# Mutating a nanobody against rubrerythrin

The target is rubrerythrin from Caudoviricetes.

Target sequence: MEIFKTLLDQVDDEICGAKEYAELALSLKDDSPQLSSMYNDLSKQEYSHIQILHSHLLKVYESLGEQTDIVQNLFDWQNKKLIDGAAHVKTLIDMYK

Starting nanobody, numbered sequentially rather than by an antibody scheme: QVQLVESGGGLVQAGGSLRLSCAASGIILSDYLMAWYRQDPGKQRALVARILTSGKTYYDDSVKGRFTISRDNAKNTVHLQMNSLKPEDTAVYYCNAQDYPQIAEYWGQGTQVTVSS

Folding the sequences together gives this model.
């Protein structure tokens, strides 16, 4: 159970960091192209970390077997928020020309 | 077997409209991140529009206010309504589905959009 919570927190932290980098990449494009490119590279690397950690979070959750409806509903709610956050990051990265 | 099939492309005069459709089989489209990309000769595919599983949409700045992405879950299709078309919109348009958090992406064959002046 402790490793599940650790993975959940790590996915959330990576989403937050990747979003910040992707936003900086977009905002610095005209004024600081070299820094903009560096933040774009960082955001792509952090996005790959999100995918890896989130994949393993799902595997760990599945390995716990059947859960009560309350636990399953809480996980489904949390997982939807993570998916939306990751998709937002991906979209910011994909908007970088 | 996942398959995405685009349709609705063609030749249109500037100022006109087209509606692109992407029919999906082998996946339930509501479980995927769906997008339209465009490709110019010699360039990488570029994001035009994306629709999230939540229904939230994102657009490239060059098409905001003119293009609308939408999803029809009953028909397992995604659409791109393209209004006020410009010659600059001429490209091959691709439907894309991403199986998050996996790396795998699925692409259609593409449909040509040509906007004449």
């Amino acid at each position: 159970m402790e490793i599940f919570k650790t993975l959940l927190d790590q996915v959330d932290d990576e989403i937050c960091g990747a979003k910040e980098y992707a936003e900086l990449a977009l905002s610095l494009k005209d004024d600081s192209p070299q820094l903009s490119s560096m933040y774009n590279d960082l955001s792509k690397q952090e996005y790959s970390h999100i995918q890896i950690l989130h994949s393993h979070l799902l595997k760990v959750y599945e390995s716990l077997g059947e859960q009560t409806d309350i636990v399953q509903n809480l996980f489904d709610w949390q997982n939807k928020k993570l998916i939306d956050g990751a998709a937002h990051v991906k979209t910011l990265i994909d908007m970088y020309k | 077997q996942v398959q995405l099939v685009e349709s609705g492309g063609g030749l249109v005069q500037a100022g006109g409209s087209l509606r692109l459709s992407c029919a999906a089989s082998g996946i339930i489209l509501s479980d995927y991140l769906m997008a339209w990309y465009r490709q110019d000769p010699g360039k990488q595919r570029a994001l035009v529009a994306r629709i999230l599983t939540s229904g939230k949409t994102y657009y490239d700045d060059s098409v905001k206010g003119r293009f609308t992405i939408s999803r029809d879950n009953a028909k397992n299709t995604v659409h791109l309504q393209m209004n006020s078309l410009k010659p600059e919109d001429t490209a091959v348009y691709y439907c894309n589905a991403q199986d998050y958090p996996q790396i795998a992406e699925y692409w259609g064959q593409g449909t040509q959009v040509t906007v004449s002046s």

All structures and binding effects here are computed, not measured, so they may be mistaken.

## Step 1: Y58W, Y100R, P101V, E105K

Carrying Y58W, Y100R, P101V and E105K, the binder is predicted to interact with the target far more weakly than the starting design does. Originally, binder Tyr58 in CDR2 rests against target His88 and Thr91. In CDR3, Tyr100 and Pro101 cover the target helix around Gln51 and His54, while Glu105 only grazes target Lys90. The variant has no reliable docked structure, so the damage can't be traced to one mutation. The starting design remains the running best.

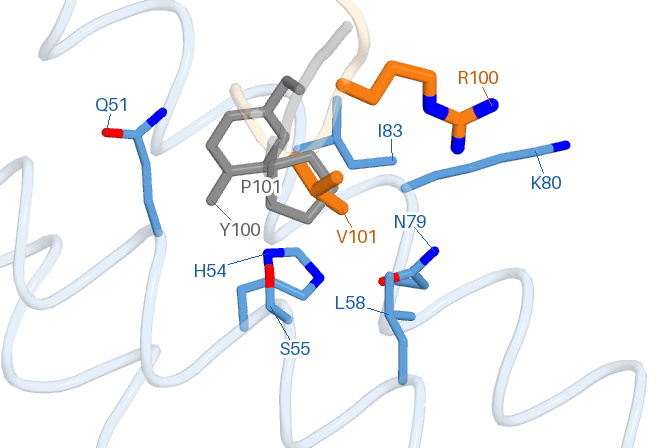
Y100R and P101V laid onto the earlier pose near target Gln51, His54, Leu58 and Ile83, with old side chains gray, new ones orange and target residues blue. Each close-up shows one of several predicted models, with close polar atoms joined by dashes; the text counts only contacts that most of the models share.

## Step 2: R50S

Here's what R50S does to this binder: it lowers predicted affinity. Arg50 in CDR2 hydrogen-bonds to target Thr91 and forms a salt bridge with target Asp94. Serine keeps the hydrogen bond but, being short and neutral, gives up the bridge. Elsewhere, binder Tyr58 gains a hydrogen bond to target His88, and binder Pro101 loses its backbone bond to target Gln51. The missing charge pair is the likeliest cost, and Arg50 stays.

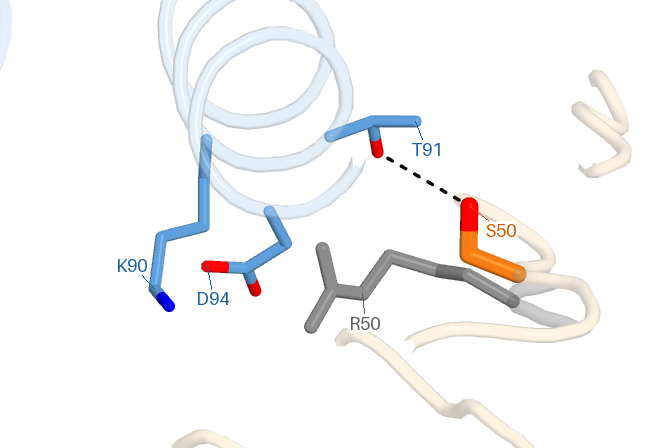
R50S beside target Lys90, Thr91 and Asp94.

## Step 3: Y100R

Binding by the Y100R variant is expected to trail the running best by a wide margin. Binder Tyr100 lies among target Tyr47, Gln51, His54, Ile83 and Ala86 and hydrogen-bonds to His54. With arginine, no convincing complex emerges. This largely nonpolar patch between helices probably suits a flat ring much better than a flexible, charged chain. The mutation is dropped.

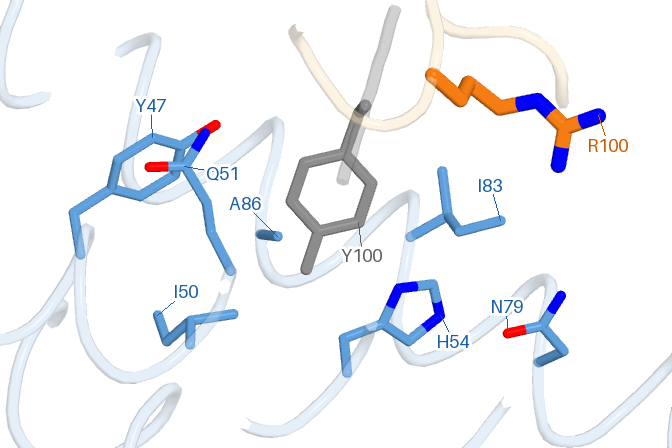
Y100R among target Tyr47, Gln51, His54, Ile83 and Ala86.

## Step 4: T53A, Y59N, Y100K, P101G

Swapped into the running best, T53A, Y59N, Y100K and P101G severely impair modelled binding. Binder Thr53 and Tyr59 only brush target Ile83 and Met95, respectively, whereas binder Tyr100 and Pro101 are closely engaged. Lysine again replaces the ring with a positive charge, and glycine loosens a backbone that proline restrains. The CDR3 changes are thus the natural suspects, though the variant can't be placed with any certainty. None of the mutations is kept.

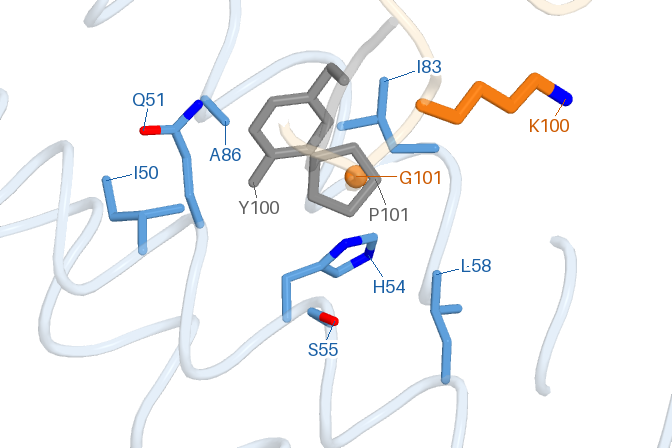
Y100K and P101G near target Gln51, His54, Ser55, Leu58 and Ile83.

## Step 5: Y100F

Predicted affinity for the target after Y100F: improved. Removing the hydroxyl costs the hydrogen bond to target His54, but the ring still sits against target Tyr47, His54, Ile83 and Ala86, and it trades Gln51 for Ile50. A purely hydrophobic ring seems to fit this patch better.

Changes farther away may also count. Binder Leu47 reaches target Met95 and binder Tyr58 hydrogen-bonds to target His88, although binder Tyr37 loses its bond to target Asp94. Y100F becomes the running best.

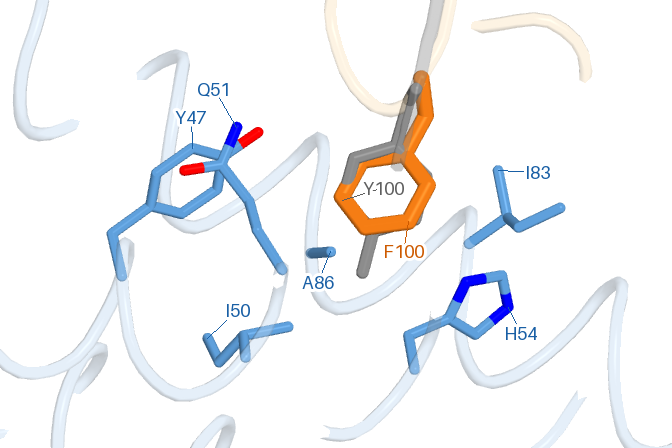
Y100F among target Tyr47, Ile50, Gln51, His54, Ile83 and Ala86.

## Step 6: Y58G, Y59F

With Y58G and Y59F, the binder forms a much weaker computed interaction than the running best. Binder Tyr58 hydrogen-bonds to target His88 and lies across His88, Thr91 and Met95, none of which glycine can reproduce without a side chain. Binder Tyr59 hardly reaches the target and changes conservatively, so Y58G is probably the costlier mutation. No dependable pose is available to check this, and both are discarded.

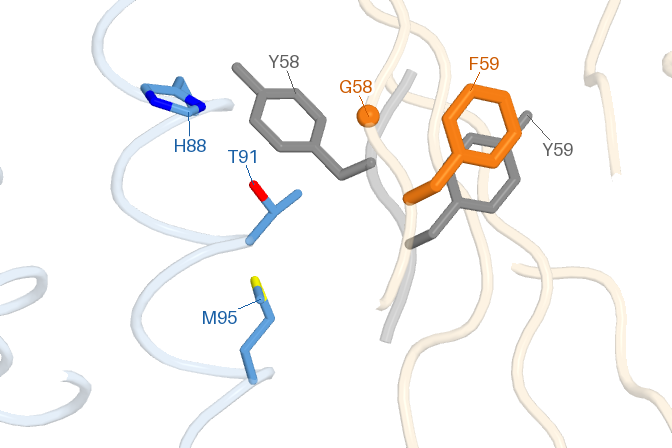
Y58G and Y59F beside target His88, Thr91 and Met95.

## Step 7: R50Y, K56E

Here's what R50Y and K56E do together: they sharply lower expected affinity. Binder Lys56 has no lasting target contact, while binder Arg50 engages target Thr91 and Asp94. Tyrosine can't replace that salt bridge, and both mutations make the binder more negative near a helix bearing target Asp84 and Asp94. Either effect could explain why no clear binding mode is found. The running best stands.

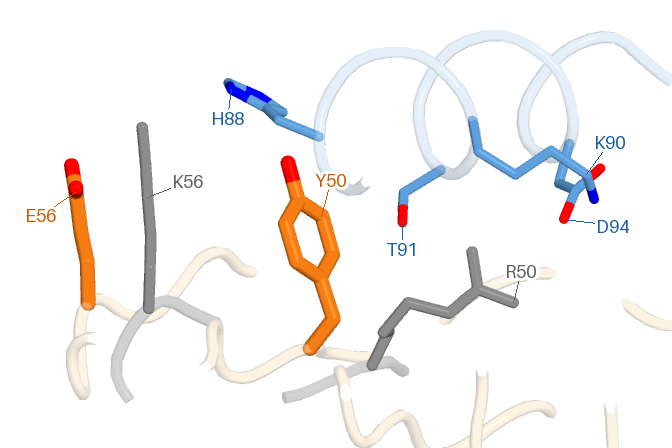
R50Y and K56E with target His88, Lys90, Thr91 and Asp94.

## Step 8: Q98E

Predicted binding by the Q98E variant resembles that of the running best. Gln98 in CDR3 only skims target Lys90 and Asp94. Glutamate forms a salt bridge with the lysine but also sits close to the aspartate, so attraction and repulsion plausibly cancel. Binder Tyr58 also loses its hydrogen bond to target His88. Gln98 is retained.

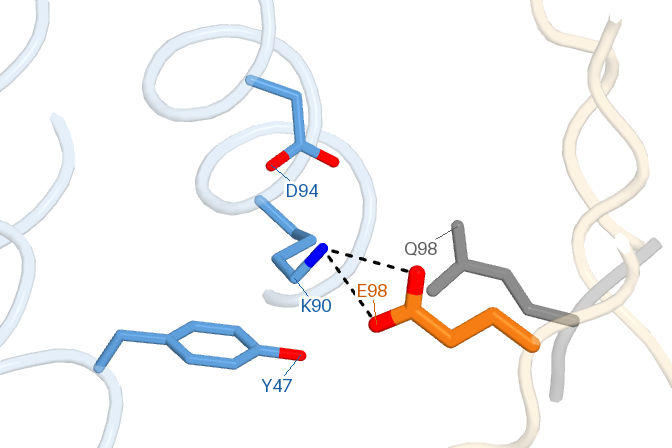
Q98E near target Tyr47, Lys90 and Asp94.

## Step 9: L33N, S54N

Introduced into the running best, L33N and S54N boost modelled binding. In CDR1, Leu33 leans on target Ala87, which Asn33 scarcely reaches. In CDR2, Ser54 hydrogen-bonds to target Asp84, whereas Asn54 simply rests against it.

Those local changes don't explain a gain, but the interface adjusts elsewhere. Binder Thr53 gains a hydrogen bond to target Lys80, and binder Phe100 leaves target Tyr47, His54 and Ile83 for Ala87 and Lys90. The credit belongs to the pair, and both mutations join Y100F in the running best.

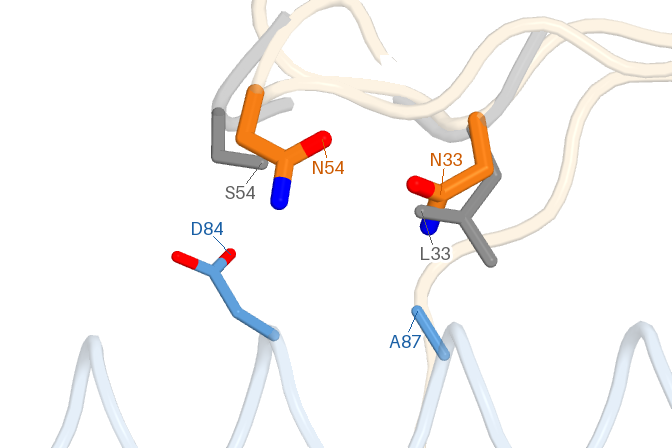
S54N and L33N beside target Asp84 and Ala87.

## Step 10: P101D

Expected affinity after P101D: greatly reduced. In the running best, binder Pro101 nestles against target His54, Ile83 and Ala86, with backbone hydrogen bonds to target Tyr47 and Gln51. The aspartate variant yields no trustworthy complex. In this particular loop arrangement, a carboxylate would probably land on a largely nonpolar surface, shedding water for little return. The running best is unchanged.

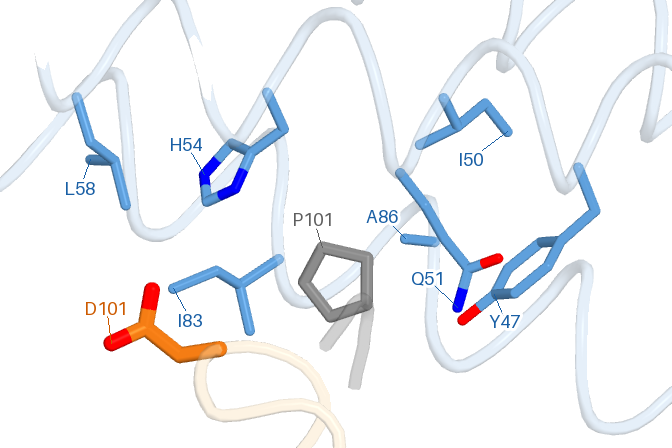
P101D laid onto the earlier pose, near target Tyr47, Gln51, His54, Ile83 and Ala86.

## Step 11: R50Q, T53I, Y58T, F100Y

Carrying R50Q, T53I, Y58T and F100Y, the binder is predicted to hold the target far less well than the running best. The set removes the side chains that pair binder Arg50 with target Asp94, binder Thr53 with target Lys80, and binder Tyr58 with target His88. It also restores the ring hydroxyl whose removal was favored in step 5. The losses may add up, but the pose is too uncertain to apportion them. Nothing carries forward.

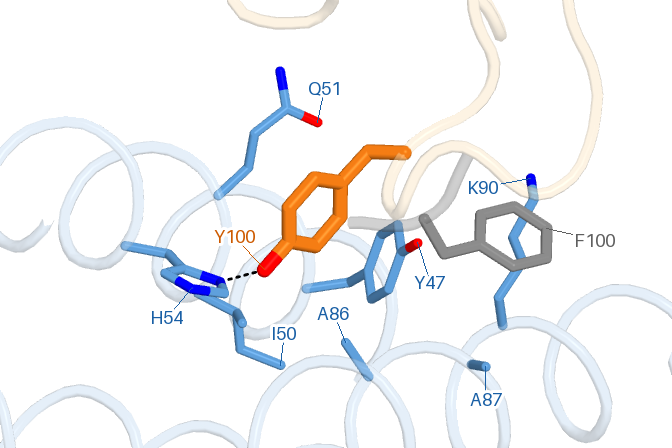
F100Y with target Tyr47, His54, Ala86, Ala87 and Lys90.

## Step 12: Y32V

Here's what Y32V does to this binder: it lowers computed affinity a great deal. Neither tyrosine nor valine at this CDR1 position touches the target consistently. Binder Asn54 and Tyr58 lose their packing against target Asp84 and Met95, respectively, while binder Tyr37 and Thr53 gain hydrogen bonds to target Asp94 and Asp84. That mixed exchange doesn't account for so large a drop, and an indirect effect on loop shape is only a guess. The variant is set aside.

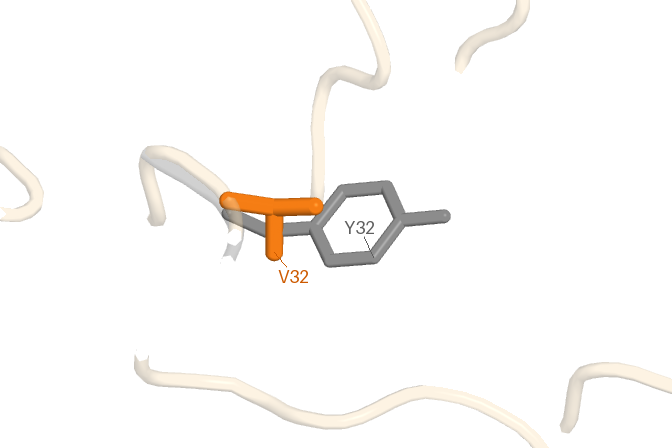
Y32V with the old binder laid onto the new pose and no target residue near enough to draw.

## Step 13: Y32V, M34T, N54D, P101D

Binding by the variant with Y32V, M34T, N54D and P101D is predicted to surpass that of the running best. The pose shifts, and binder Asp101 hydrogen-bonds to target His54 and Asn79 and touches Leu58. Binder Phe100 returns to the patch around target Tyr47, Ile50 and Ile83.

Binder Asp54 makes a backbone hydrogen bond to target Asp84, despite their like charges. Binder Asn33 also bonds to Asp84, and binder Asp31 forms a salt bridge with target Lys80 as binder Thr53 lets go of it. Val32 and Thr34 in CDR1 make no persistent target contact.

Y32V and P101D are each strongly unfavorable alone, so context matters. The shift plausibly gives the new carboxylate polar partners while leaving the nonpolar patch to the ring. No single mutation can claim the gain, and all four enter the running best.

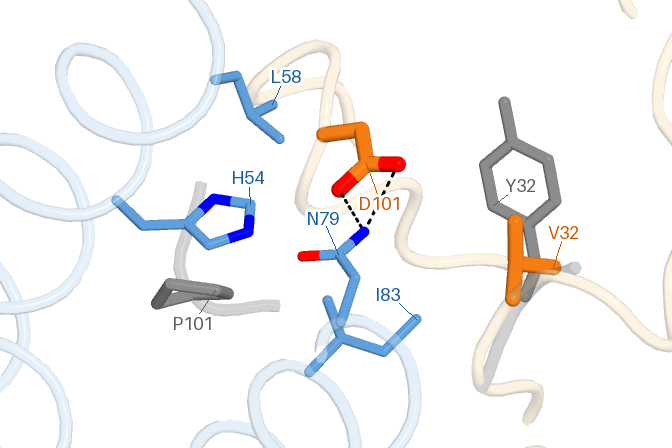
P101D and Y32V, with the old binder laid onto the new pose, and target His54, Leu58, Asn79 and Ile83.

## Step 14: R50L, F100H

Swapped into the running best, R50L and F100H badly impair predicted binding. Leucine can't supply binder Arg50's hydrogen bond to target Thr91 or its bridge to Asp94, although it does remove a positive charge near target Lys90. Histidine is smaller and more polar than binder Phe100, so it probably suits target Ile50 and Ile83 less well. No credible docking results, and neither mutation is kept.

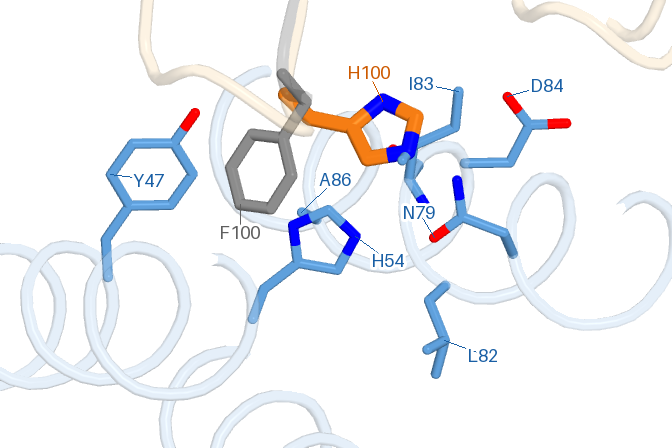
F100H laid onto the earlier pose, near target Tyr47, His54, Ile83 and Ala86.

## Step 15: N33D, R50Y, L52M, D101Q

Modelled affinity after N33D, R50Y, L52M and D101Q: much reduced. The pose moves, and binder Asp33, Met52 and Gln101 have no stable contacts, where their predecessors engaged target Asp84, Ala87, His54, Leu58 and Asn79. Binder Tyr50 merely rests on target Thr91, with no bridge to Asp94. Binder Asp31 and Thr53 also lose their links to target Lys80 and Asp84. Another carboxylate facing Asp84 may contribute through repulsion. The set is dropped.

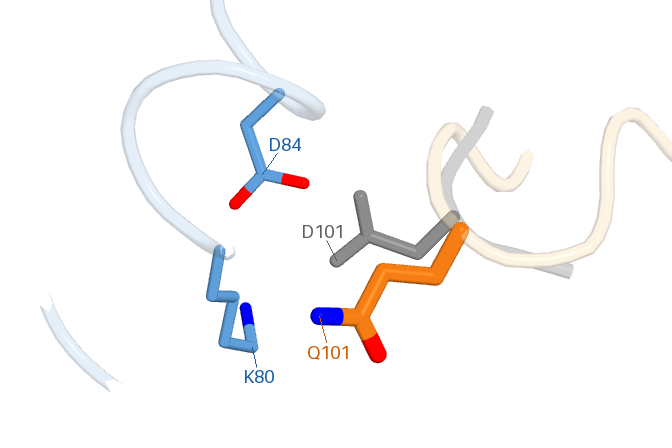
D101Q, with the old binder laid onto the new pose, and target Lys80 and Asp84.

## Step 16: N33L, L52F, D54S, D101S

With N33L, L52F, D54S and D101S, the binder's expected interaction is far weaker than that of the running best. In a displaced pose, binder positions 33, 52 and 54 all disengage from target Asp84. Binder Ser101 only grazes target Ser55 and lacks the aspartate's bonds to target His54 and Asn79. New packing between binder Ile103 and target Gln51 apparently can't make up for losses at both sites, and the running best holds.

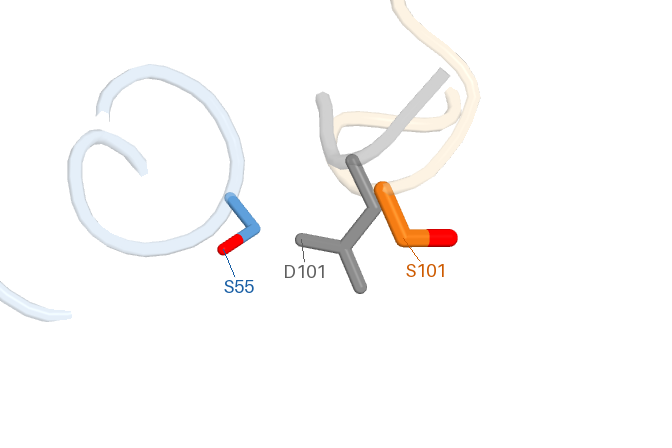
D101S near target Ser55, with the old binder laid onto the new pose.

## Step 17: N33L, L52F, D54N, A104E

Here's what N33L, L52F, D54N and A104E do: they cut predicted affinity steeply. The binder docks differently, with positions 33, 52 and 54 leaving target Asp84. Binder Leu33 now meets target Leu58 and Phe75, Phe52 meets target Leu58, Tyr61 and Glu62, and Asn54 meets target Glu62. Binder position 104, previously uninvolved, just brushes target Ile83. The more hydrophobic loops may favor another surface at the expense of the polar network. These mutations are not kept.

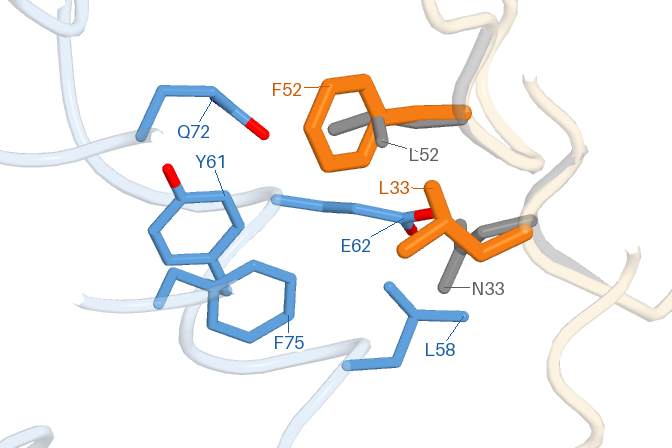
L52F and N33L, with the old binder laid onto the new pose, near target Leu58, Tyr61, Glu62 and Phe75.

## The overall best design

The best design comes from step 13 and is predicted to bind far better than the start. It carries Y32V, L33N, M34T, S54D, Y100F and P101D, and its interface is modelled with confidence.

Final sequence: QVQLVESGGGLVQAGGSLRLSCAASGIILSDVNTAWYRQDPGKQRALVARILTDGKTYYDDSVKGRFTISRDNAKNTVHLQMNSLKPEDTAVYYCNAQDFDQIAEYWGQGTQVTVSS

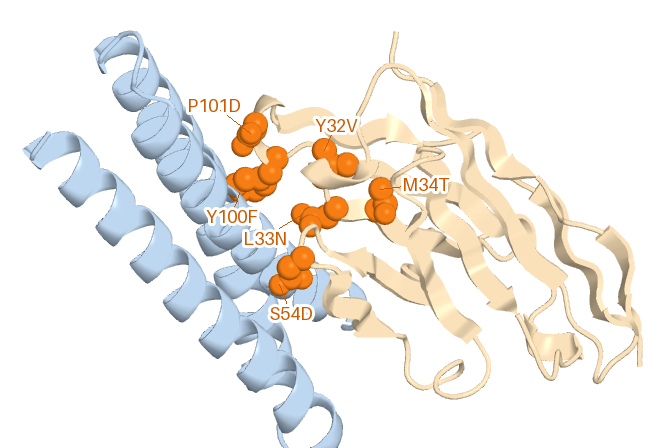
The final complex, with the target pale blue, the binder pale orange and side chains that differ from the start as orange spheres.

## What this target wants from a binder

The predictions favor a hydrophobic aromatic ring at binder position 100, facing target Tyr47, Ile50, His54, Ile83 and Ala86. Phenylalanine does better than tyrosine, and arginine does far worse. They also favor arginine at binder position 50, paired with target Thr91 and Asp94. Binder Tyr58 looks worth keeping against target His88 and Thr91, though it is only ever changed alongside other residues. Framework Tyr37 and Leu47 add contacts around target Asp94, and framework Asp60 bridges to target Lys97, but these positions are untested.

Around target Lys80 and Asp84, the favored surface is mostly polar, with binder Asp31 supplying a salt bridge and Asn33, Thr53 and Asp54 supplying hydrogen bonds. Binder Asp101 suits target His54 and Asn79, but it and Val32 are favored only as part of the set that includes Thr34 and Asp54.

The predictions argue against a positive charge at binder position 100, losing the bridge to target Asp94, and sets of mutations that put more hydrophobic bulk into the network around target Asp84. They also suggest care with loop residues that don't touch the target, since binder position 32 matters without any steady contact of its own.